Q: The target is a zinc ribbon domain-containing protein from Gemmatimonadota.

Target sequence: MSDLIGHCPNCQTSIRSDHPYAWCSKCGAPLPAELKAGLNLPATAKPVERKITGPQVGFRVFSSGMLSWEELFADAARFASSVGRDQLINISHSEDDNEGVVTVWYWR

Starting antibody Fv, numbered sequentially along each chain: VH: EVQLVESGGDLVKPGGSLKLSCAASRFLMAFYWLSWVRQTPDKRLEWVATISNGYDYKYYPDSVKGRFTISRDNAKNTLYLQMSSLRSEDTAMYYCARIRSSYLDYWGQGTSVTVSS VL: DVVMTQTPLSLPVSLGDQASISCRSSQSLLTSEGYSVLHWYLQKPGQSPKVLMYKASKRASGVSDRFSGSGSGTDFTLKISRVEAEDLGVYFCSQSLNKNITFGAGTKLELK

Predicted starting complex, target first:
């Protein structure tokens, strides 16, 4: 059983004496010095910021609005063609009672 | 809930220019078609511009074509209407509206434009 | 442009009355997808317009089932089964064919 040290000032999650990080495990906020003082943190417990490298996924949304289905699909297809085969990931379609949506996903 | 708030209406002289803004909240403007509709002093409604999403195609009636330009900045969640060569018949309350399934599902409260010498 | 003609322009009623408003278009509003792009808006005093009905017969969210719409092509009707005070205002029909929007002149629903 670990002792309660306090609460995260951002999200109010309980921080206990066995908490292994210099940040809140629920919300990621840095812990203030008074809470950190009650922890036995290893020297390597600082958060590692992970940069996303390489191609990023992009998307473009086409909504039916005032279009027919044929016009909507033509717009989405034209955009997908302009992205290029090597960059195109997927084309997805969803709809509800009132609106249709086509999303083109691609590598940027 | 969904909110649209127009601003930038003013008194201007004939031939003048004015840019209206419409700030959207509680929805992402990039996913919708958007319109400007005006209500003239005789209470008639007149559509003045529409912008699509995706490619941002722009549509206008002949009465304003060449004089008005609709645009948007999706990062600011804001719609614009640039008006130029203003005439007295452009005097109206200007509403922005969101399009869903070919109809205008939410309207702002309007901004007043008066064109007078 | 598609011309939208509303009748009557003024409709005096007593609370509890049935009311009927007509809208006629100069062209068919029927799309190849089988519905008509005819919509109804209500503007209450001092407010902006608010959608009431869309695609002729579908009620917008939160709209009472006292409202019903009918018609196809060029002739459309909005009916209110029992008028309440909150229904008073100006009713506009609108068409949205071919990315072009036009409105009728409005019908003012008002107390006798």
């Amino acid at each position: 059983m670990s002792d309660l040290i306090g609460h995260c000032p951002n999200c109010q999650t309980s921080i206990r004496s066995d908490h292994p990080y210099a940040w809140c495990s629920k919300c990621g906020a840095p812990l203030p010095a008074e809470l950190k003082a009650g922890l036995n943190l290893p020297a390597t417990a600082k958060p590692v910021e992970r940069k996303i490298t390489g191609p990023q996924v992009g998307f473009r949304v086409f909504s039916s609005g005032m279009l027919s289905w044929e016009e909507l699909f033509a717009d989405a297809a034209r955009f997908a063609s302009s992205v290029g085969r090597d960059q195109l990931i997927n084309i997805s379609h969803s709809e509800d009672d009132n609106e249709g949506v086509v999303t083109v996903w691609y590598w940027r | 809930e969904v909110q649209l708030v127009e601003s930038g209406g003013d008194l201007v002289k004939p031939g003048g220019s004015l840019k209206l803004s419409c700030a959207a909240s509680r929805f992402l403007m990039a996913f919708y078609w958007l319109s400007w509709v005006r209500q003239t002093p005789d209470k008639r409604l007149e559509w003045v511009a529409t912008i699509s999403n995706g490619y941002d195609y722009k549509y206008y009636p002949d009465s304003v074509k060449g004089r008005f330009t609709i645009s948007r900045d999706n990062a600011k969640n804001t719609l614009y209407l640039q008006m130029s060569s203003l005439r007295s018949e452009d005097t109206a309350m200007y509403y922005c509206a969101r399009i869903r399934s070919s109809y205008l599902d939410y309207w702002g409260q309007g901004t007043s434009v008066t064109v007078s010498s | 442009d598609v011309v939208m003609t509303q009748t009557p322009l003024s409709l005096p009623v007593s609370l509890g009355d049935q009311a009927s408003i007509s809208c006629r278009s100069s062209q068919s509003l029927l799309t190849s997808e089988g519905y008509s792009v005819l919509h109804w808006y209500l503007q209450k005093p001092g407010q902006s317009p608010k959608v009431l009905m869309y695609k002729a017969s579908k009620r917008a969210s939160g709209v009472s089932d006292r409202f019903s719409g009918s018609g196809s092509g060029t002739d459309f009707t909005l009916k209110i089964s029992r008028v309440e005070a909150e229904d008073l205002g100006v009713y506009f029909c609108s068409q949205s064919l071919n990315k072009n929007i036009t409105f009728g002149a409005g019908t003012k629903l008002e107390l006798k």

A: Every structure and effect described here comes from computational prediction, and none is measured.

Q: I'm tempted to drop heavy p.Gly54Asn/p.Ser102His from the panel. Would that mean missing a better binder?

A: Yes, it is predicted to bind better and becomes the incumbent. In CDR-H2, Asn54 keeps glycine's backbone hydrogen bond to target Arg60 and adds one to the target Val61 backbone. In CDR-H3, His102 keeps serine's backbone pairing with target Gly65, while its larger side chain reaches target Met66 and Leu67. Nearby, heavy Asp56 gains a salt bridge to target Arg60 and heavy Tyr57 engages target Asp75, though heavy Tyr55 loses packing. Either substitution could be responsible.

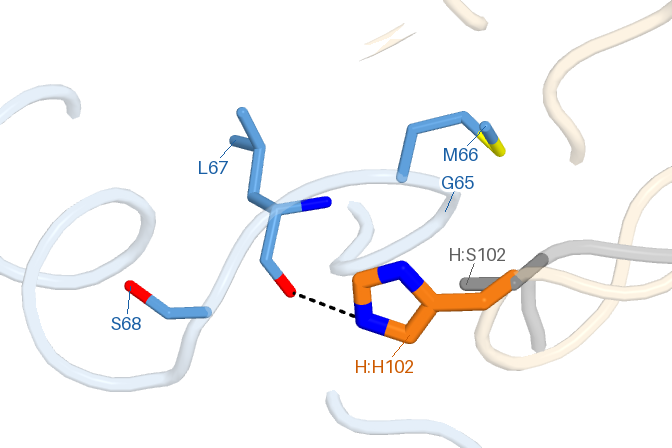
Heavy p.Ser102His beside target Gly65 to Ser68, with the old side chain gray, the new one orange and target residues blue. Throughout, dashed lines are the polar contacts of just the one model drawn; the description keeps to bonds found in a majority of the models.

Q: Could heavy p.Asp56Pro/p.Arg100Lys give the binder a tighter hold?

A: No, the predicted hold is looser than the incumbent's. Pro56 gives up the salt bridge to target Arg60. Lys100 stays positive but lies against target Glu99, abandoning arginine's salt bridge to target Asp96. Charge alone may not replace arginine's reach.

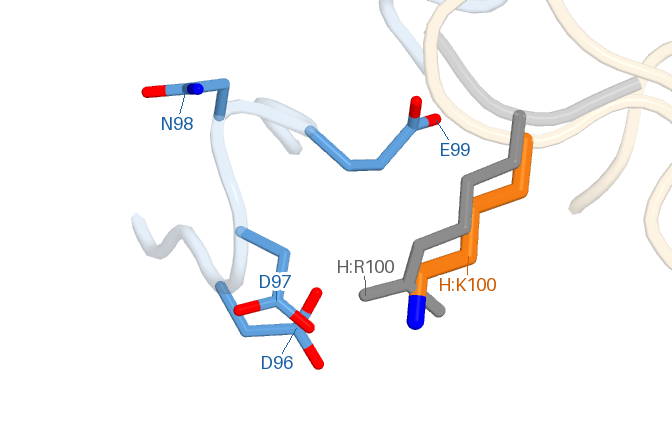
Heavy p.Arg100Lys with target Asp96 to Glu99.

Q: Comment on whether heavy p.Arg100Asn/p.Ser101Glu favours or disfavours binding.

A: It disfavours binding in the prediction. Asn100 still touches target Asn98 but loses the salt bridge to target Asp96. Glu101 replaces serine's hydrogen bonds to target Asn98 and Glu99 with packing alone. A more negative CDR-H3 probably suits this acidic loop poorly.

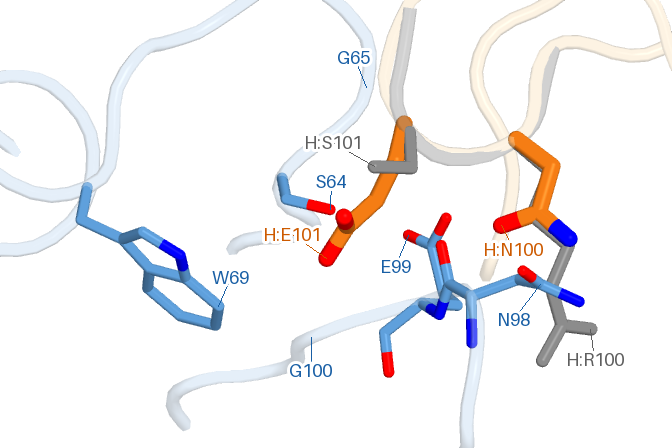
Heavy p.Arg100Asn/p.Ser101Glu near target Asn98 and Glu99, with the old binder laid onto the new pose.

Q: Would ordering heavy p.Asn54Glu/p.Tyr57Lys give me a better binder than I have now?

A: No, a worse one is expected, although Glu54 forms a salt bridge with target Arg60 and Lys57 with target Asp75. These apparently fail to repay the loss of Asn54's hydrogen bonds to the target strand and Tyr57's packing against the helix.

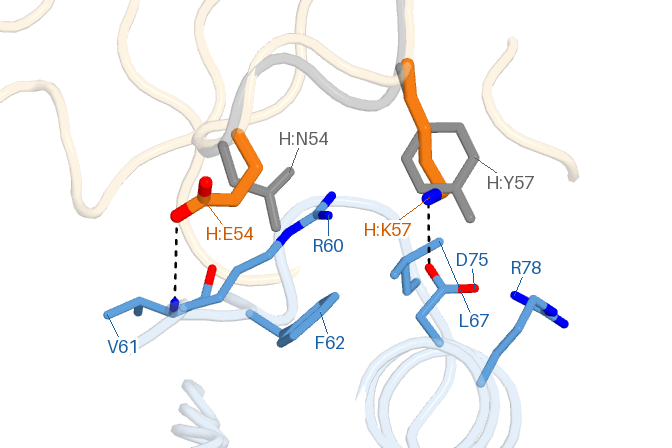
Heavy p.Asn54Glu/p.Tyr57Lys with target Arg60, Val61 and Asp75.

Q: Does heavy p.Asn53Gln/p.Asp56Leu render the binder less effective?

A: Yes, far less effective, by prediction. In the incumbent, Asn53 hydrogen-bonds to target Val61 and Ser63, and Asp56 pairs with target Arg60. Glutamine may be too long and leucine has no charge, but the variant's placement is too uncertain to read its contacts.

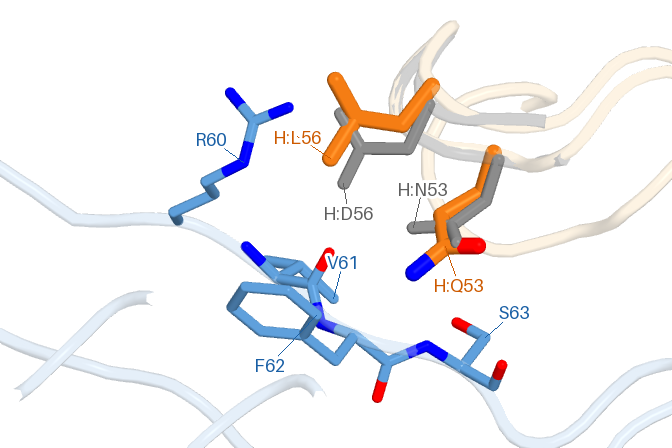
Heavy p.Asn53Gln/p.Asp56Leu near target Arg60 to Ser63, with the variant laid onto the earlier design's pose.

Q: Would I miss a better binder by skipping heavy p.Asp56Leu/p.Arg100Asn?

A: No, predicted binding declines. The salt bridges to target Arg60 and Asp96 vanish, and the neutral replacements only graze the surface. Leu56 appears here with a smaller decline, hinting that Gln53 contributed to the previous one.

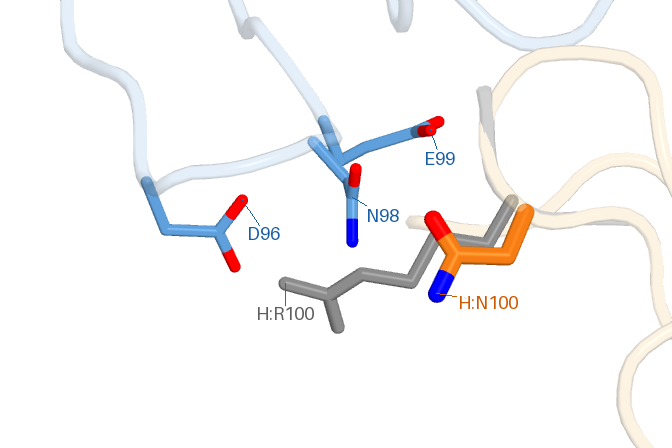
Heavy p.Arg100Asn with target Asp96, Asn98 and Glu99.

Q: Could heavy p.Phe31Leu/light p.Thr31Phe tighten the hold?

A: Yes, the modelled hold is tighter, and this becomes the incumbent. In CDR-H1, Leu31 preserves phenylalanine's packing on target Val61 and backbone hydrogen bond to target Ser63. In CDR-L1, Phe31 rests against target Ser68, where threonine had no lasting contact. That added surface is a plausible cause, though neither substitution is seen alone.

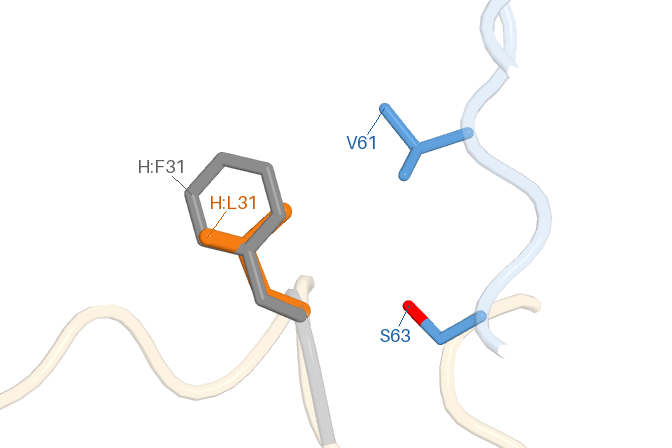
Heavy p.Phe31Leu with target Val61 and Ser63.

Q: Does heavy p.Leu31Phe/p.Asp56Gly favour or disfavour binding?

A: It is computed to disfavour binding. The restored Phe31 meets target Val61 and Ser63 as leucine does, while Gly56 loses the salt bridge to target Arg60. That loss is the likelier cause, but the reversion may also count.

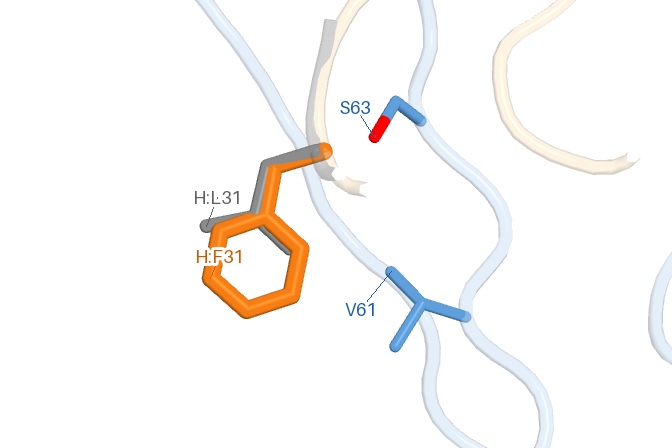
Heavy p.Leu31Phe with target Val61 and Ser63.

Q: Would ordering heavy p.Leu31Gln/light p.Glu33Val get me a better binder?

A: No, the prediction is for a far worse one. Polar heavy Gln31 retains the backbone bond to target Ser63 but stops packing on hydrophobic target Val61. Light Val33 loses glutamate's contact with target Ser68 and Trp69, including a hydrogen bond to the Trp69 backbone where a helix begins. Both losses may matter.

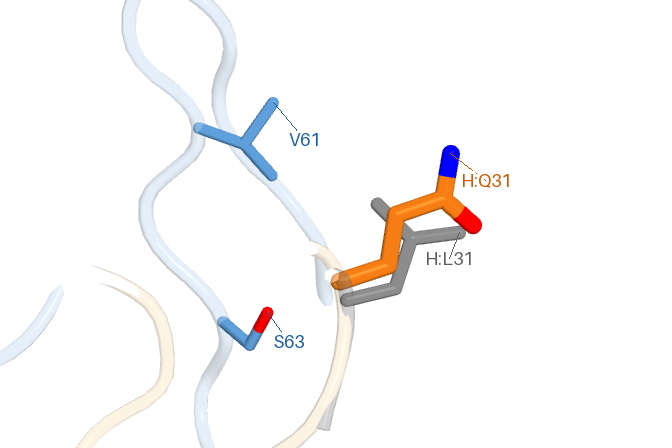
Heavy p.Leu31Gln with target Val61 and Ser63.

Q: Does heavy p.Asp56Glu/light p.Phe31Ile make the binder less effective?

A: Yes, it is predicted to be much less effective. Heavy Glu56 keeps the salt bridge to target Arg60, but the longer side chain brings its charge near target Asp75, possibly causing repulsion. Light Ile31 also loses the ring's contact with target Ser68.

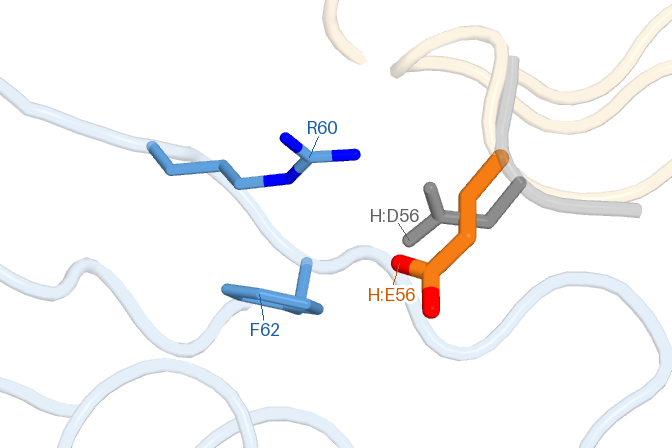
Heavy p.Asp56Glu with target Arg60 and Phe62.

Q: If I drop heavy p.Tyr32Trp/p.Tyr55Glu, do I miss a better binder?

A: Yes, keep it; predicted binding improves, making it the incumbent. In CDR-H1, the larger Trp32 ring reaches target Glu99, which tyrosine did not steadily touch. Position 55 has no lasting contact before or after. Heavy Trp33, Asn54 and Tyr57 gain packing on target Ser63, Arg60 and Leu67, respectively, suggesting a snugger fit to which either substitution might contribute.

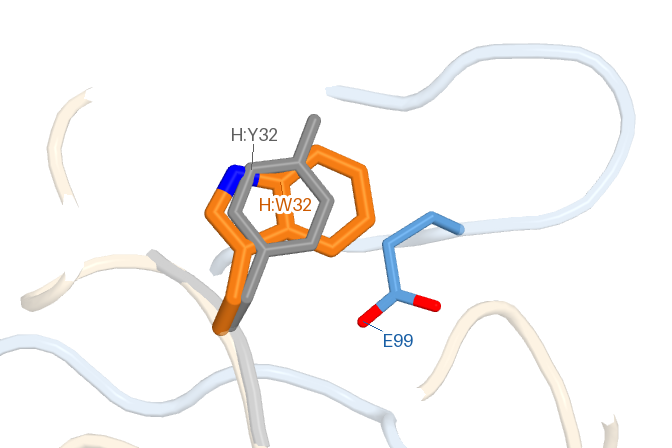
Heavy p.Tyr32Trp with target Glu99, with the old binder laid onto the new pose.

Q: Could heavy p.Asn53Asp/light p.Lys55Arg give a tighter hold?

A: No, a much looser hold is expected. Light Arg55, in CDR-L2, hydrogen-bonds to target Asn98 as lysine does. Heavy Asp53 keeps target Ser63 but loses the bond to the target Val61 backbone, and heavy Asn54 loses its bond to target Arg60. Aspartate lacks asparagine's side-chain hydrogen donor, which this strand edge probably needs.

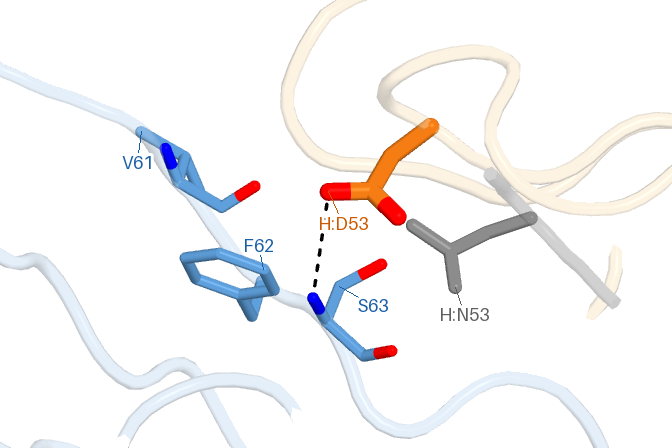
Heavy p.Asn53Asp with target Val61, Phe62 and Ser63.

Q: Comment on how heavy p.Trp33Phe/p.Asn54Lys affects binding.

A: It strongly disfavours predicted binding. Phe33 lacks tryptophan's ring NH and breadth, losing the hydrogen bond to the target Ser63 backbone and the packing on target Ser63 and Met66. Lys54 loses asparagine's hydrogen bonds and only brushes target Arg60, a like charge, and Val61. Heavy Trp32 and Asn53 also shed contacts, suggesting the whole patch loosens.

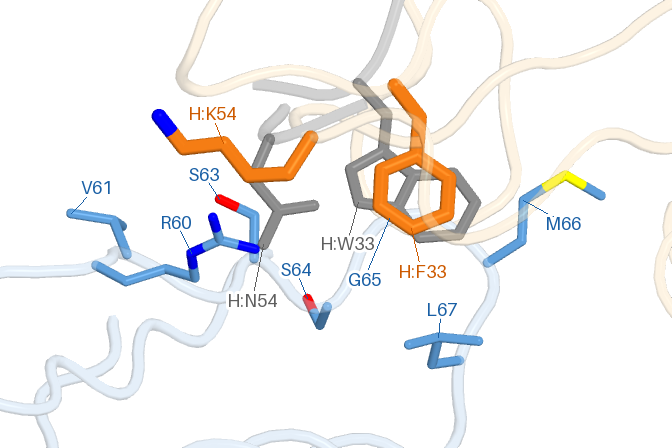
Heavy p.Trp33Phe/p.Asn54Lys with target Arg60, Val61 and Ser63 to Leu67.

Q: Would ordering heavy p.Phe27Tyr/p.Tyr57Ser give me a better binder?

A: No, it is modelled as a worse binder. Position 27, in CDR-H1, makes no steady contact with either ring. Small Ser57 loses tyrosine's packing on target Leu67 and Asp75 and its hydrogen bond to Asp75, which seems the likelier cause.

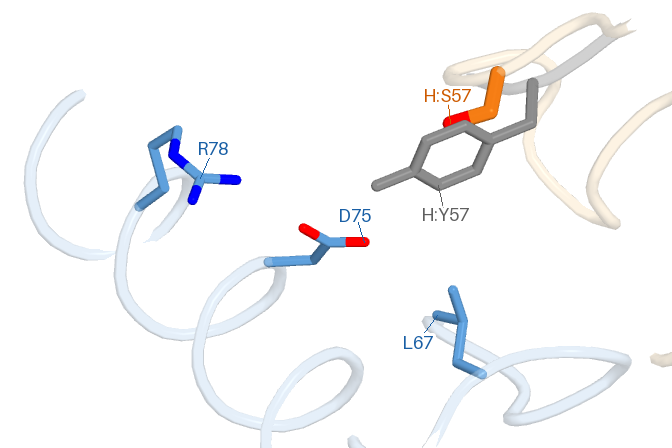
Heavy p.Tyr57Ser with target Leu67, Asp75 and Arg78.

Q: Does heavy p.Asp56Phe/p.Tyr57Pro render the binder less effective?

A: Yes, less effective in the prediction. Neither new residue holds onto the target, so the salt bridge to target Arg60 and the contacts with target Leu67 and Asp75 disappear. Heavy Asn54 and light Lys55 also lose hydrogen bonds, perhaps because proline reshapes CDR-H2 and shifts the fit.

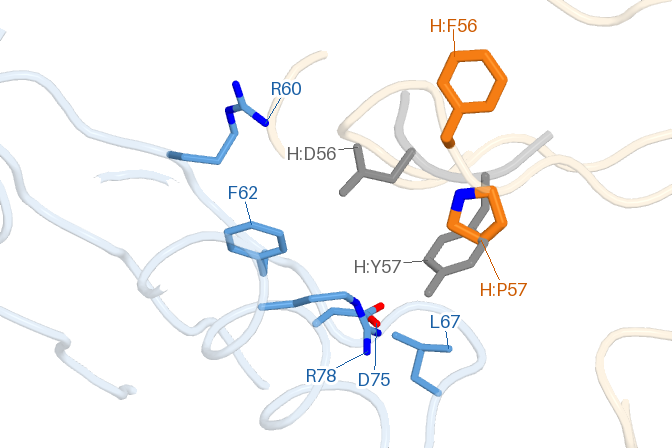
Heavy p.Asp56Phe/p.Tyr57Pro with target Arg60, Leu67 and Asp75.

Q: I'm tempted to drop heavy p.Tyr57Phe/light p.Ile101Gly. Would I miss a better binder?

A: No, it is predicted to bind about the same, so the incumbent stays. Heavy Phe57 loses the hydrogen bond to target Asp75 but still packs there and on target Leu67, suggesting the ring matters more than the hydroxyl. In CDR-L3, Gly101 gives up isoleucine's contact with target Met66 at no evident net cost. Heavy Asp56 also nears target Asp75 here, so that proximity need not be harmful.

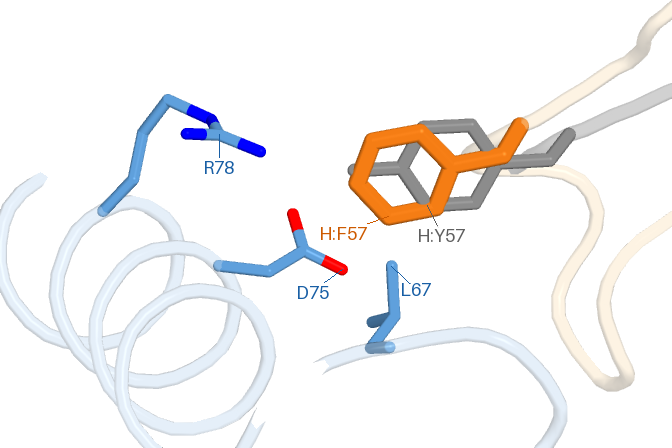
Heavy p.Tyr57Phe with target Leu67, Asp75 and Arg78.

Q: Which design is best overall?

A: The one carrying heavy p.Phe31Leu/p.Tyr32Trp/p.Gly54Asn/p.Tyr55Glu/p.Ser102His and light p.Thr31Phe. It is predicted to bind far better than the start, with a confidently modelled interface.

Its sequence: VH: EVQLVESGGDLVKPGGSLKLSCAASRFLMALWWLSWVRQTPDKRLEWVATISNNEDYKYYPDSVKGRFTISRDNAKNTLYLQMSSLRSEDTAMYYCARIRSHYLDYWGQGTSVTVSS VL: DVVMTQTPLSLPVSLGDQASISCRSSQSLLFSEGYSVLHWYLQKPGQSPKVLMYKASKRASGVSDRFSGSGSGTDFTLKISRVEAEDLGVYFCSQSLNKNITFGAGTKLELK

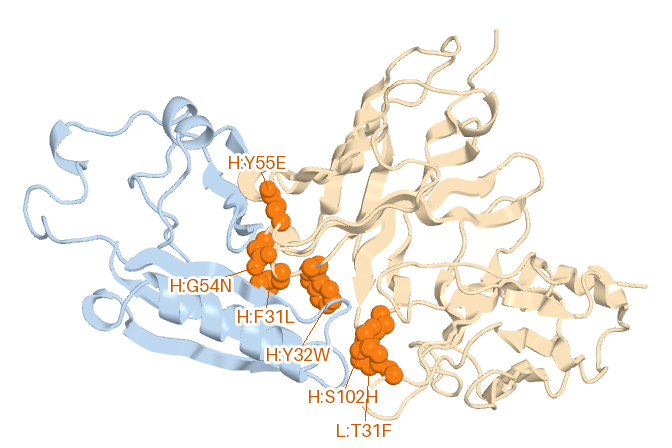
The whole final complex, with the target pale blue, the binder pale orange and side chains that differ from the start as orange spheres.

Q: What does this target want from a binder?

A: Substitutions come in pairs, so each preference is an inference. Along the target strand from Arg60 to Ser63, the predictions favour hydrogen bonds from heavy Trp33, Asn53 and Asn54, a hydrophobic side chain at heavy 31, and the short acid Asp56 opposite target Arg60.

Around the target loop from Gly65 to Ser68, they favour rings: heavy Trp33, His102, tyrosine or phenylalanine at heavy 57, and light Phe31. At the adjoining helix, the best design keeps light Glu33 against the target Trp69 backbone and light Lys99 paired with target Glu71, though Lys99 is never varied. At the acidic target loop from Asp96 to Glu99, they favour heavy Arg100, Ser101 and Trp32.

They disfavour lengthening or charging heavy Asn53, charging heavy Asn54, replacing heavy Asp56 or Arg100 even with a like charge, and removing the ring at heavy 57. New salt bridges appear to be a poor trade for the backbone hydrogen bonds and packing they displace.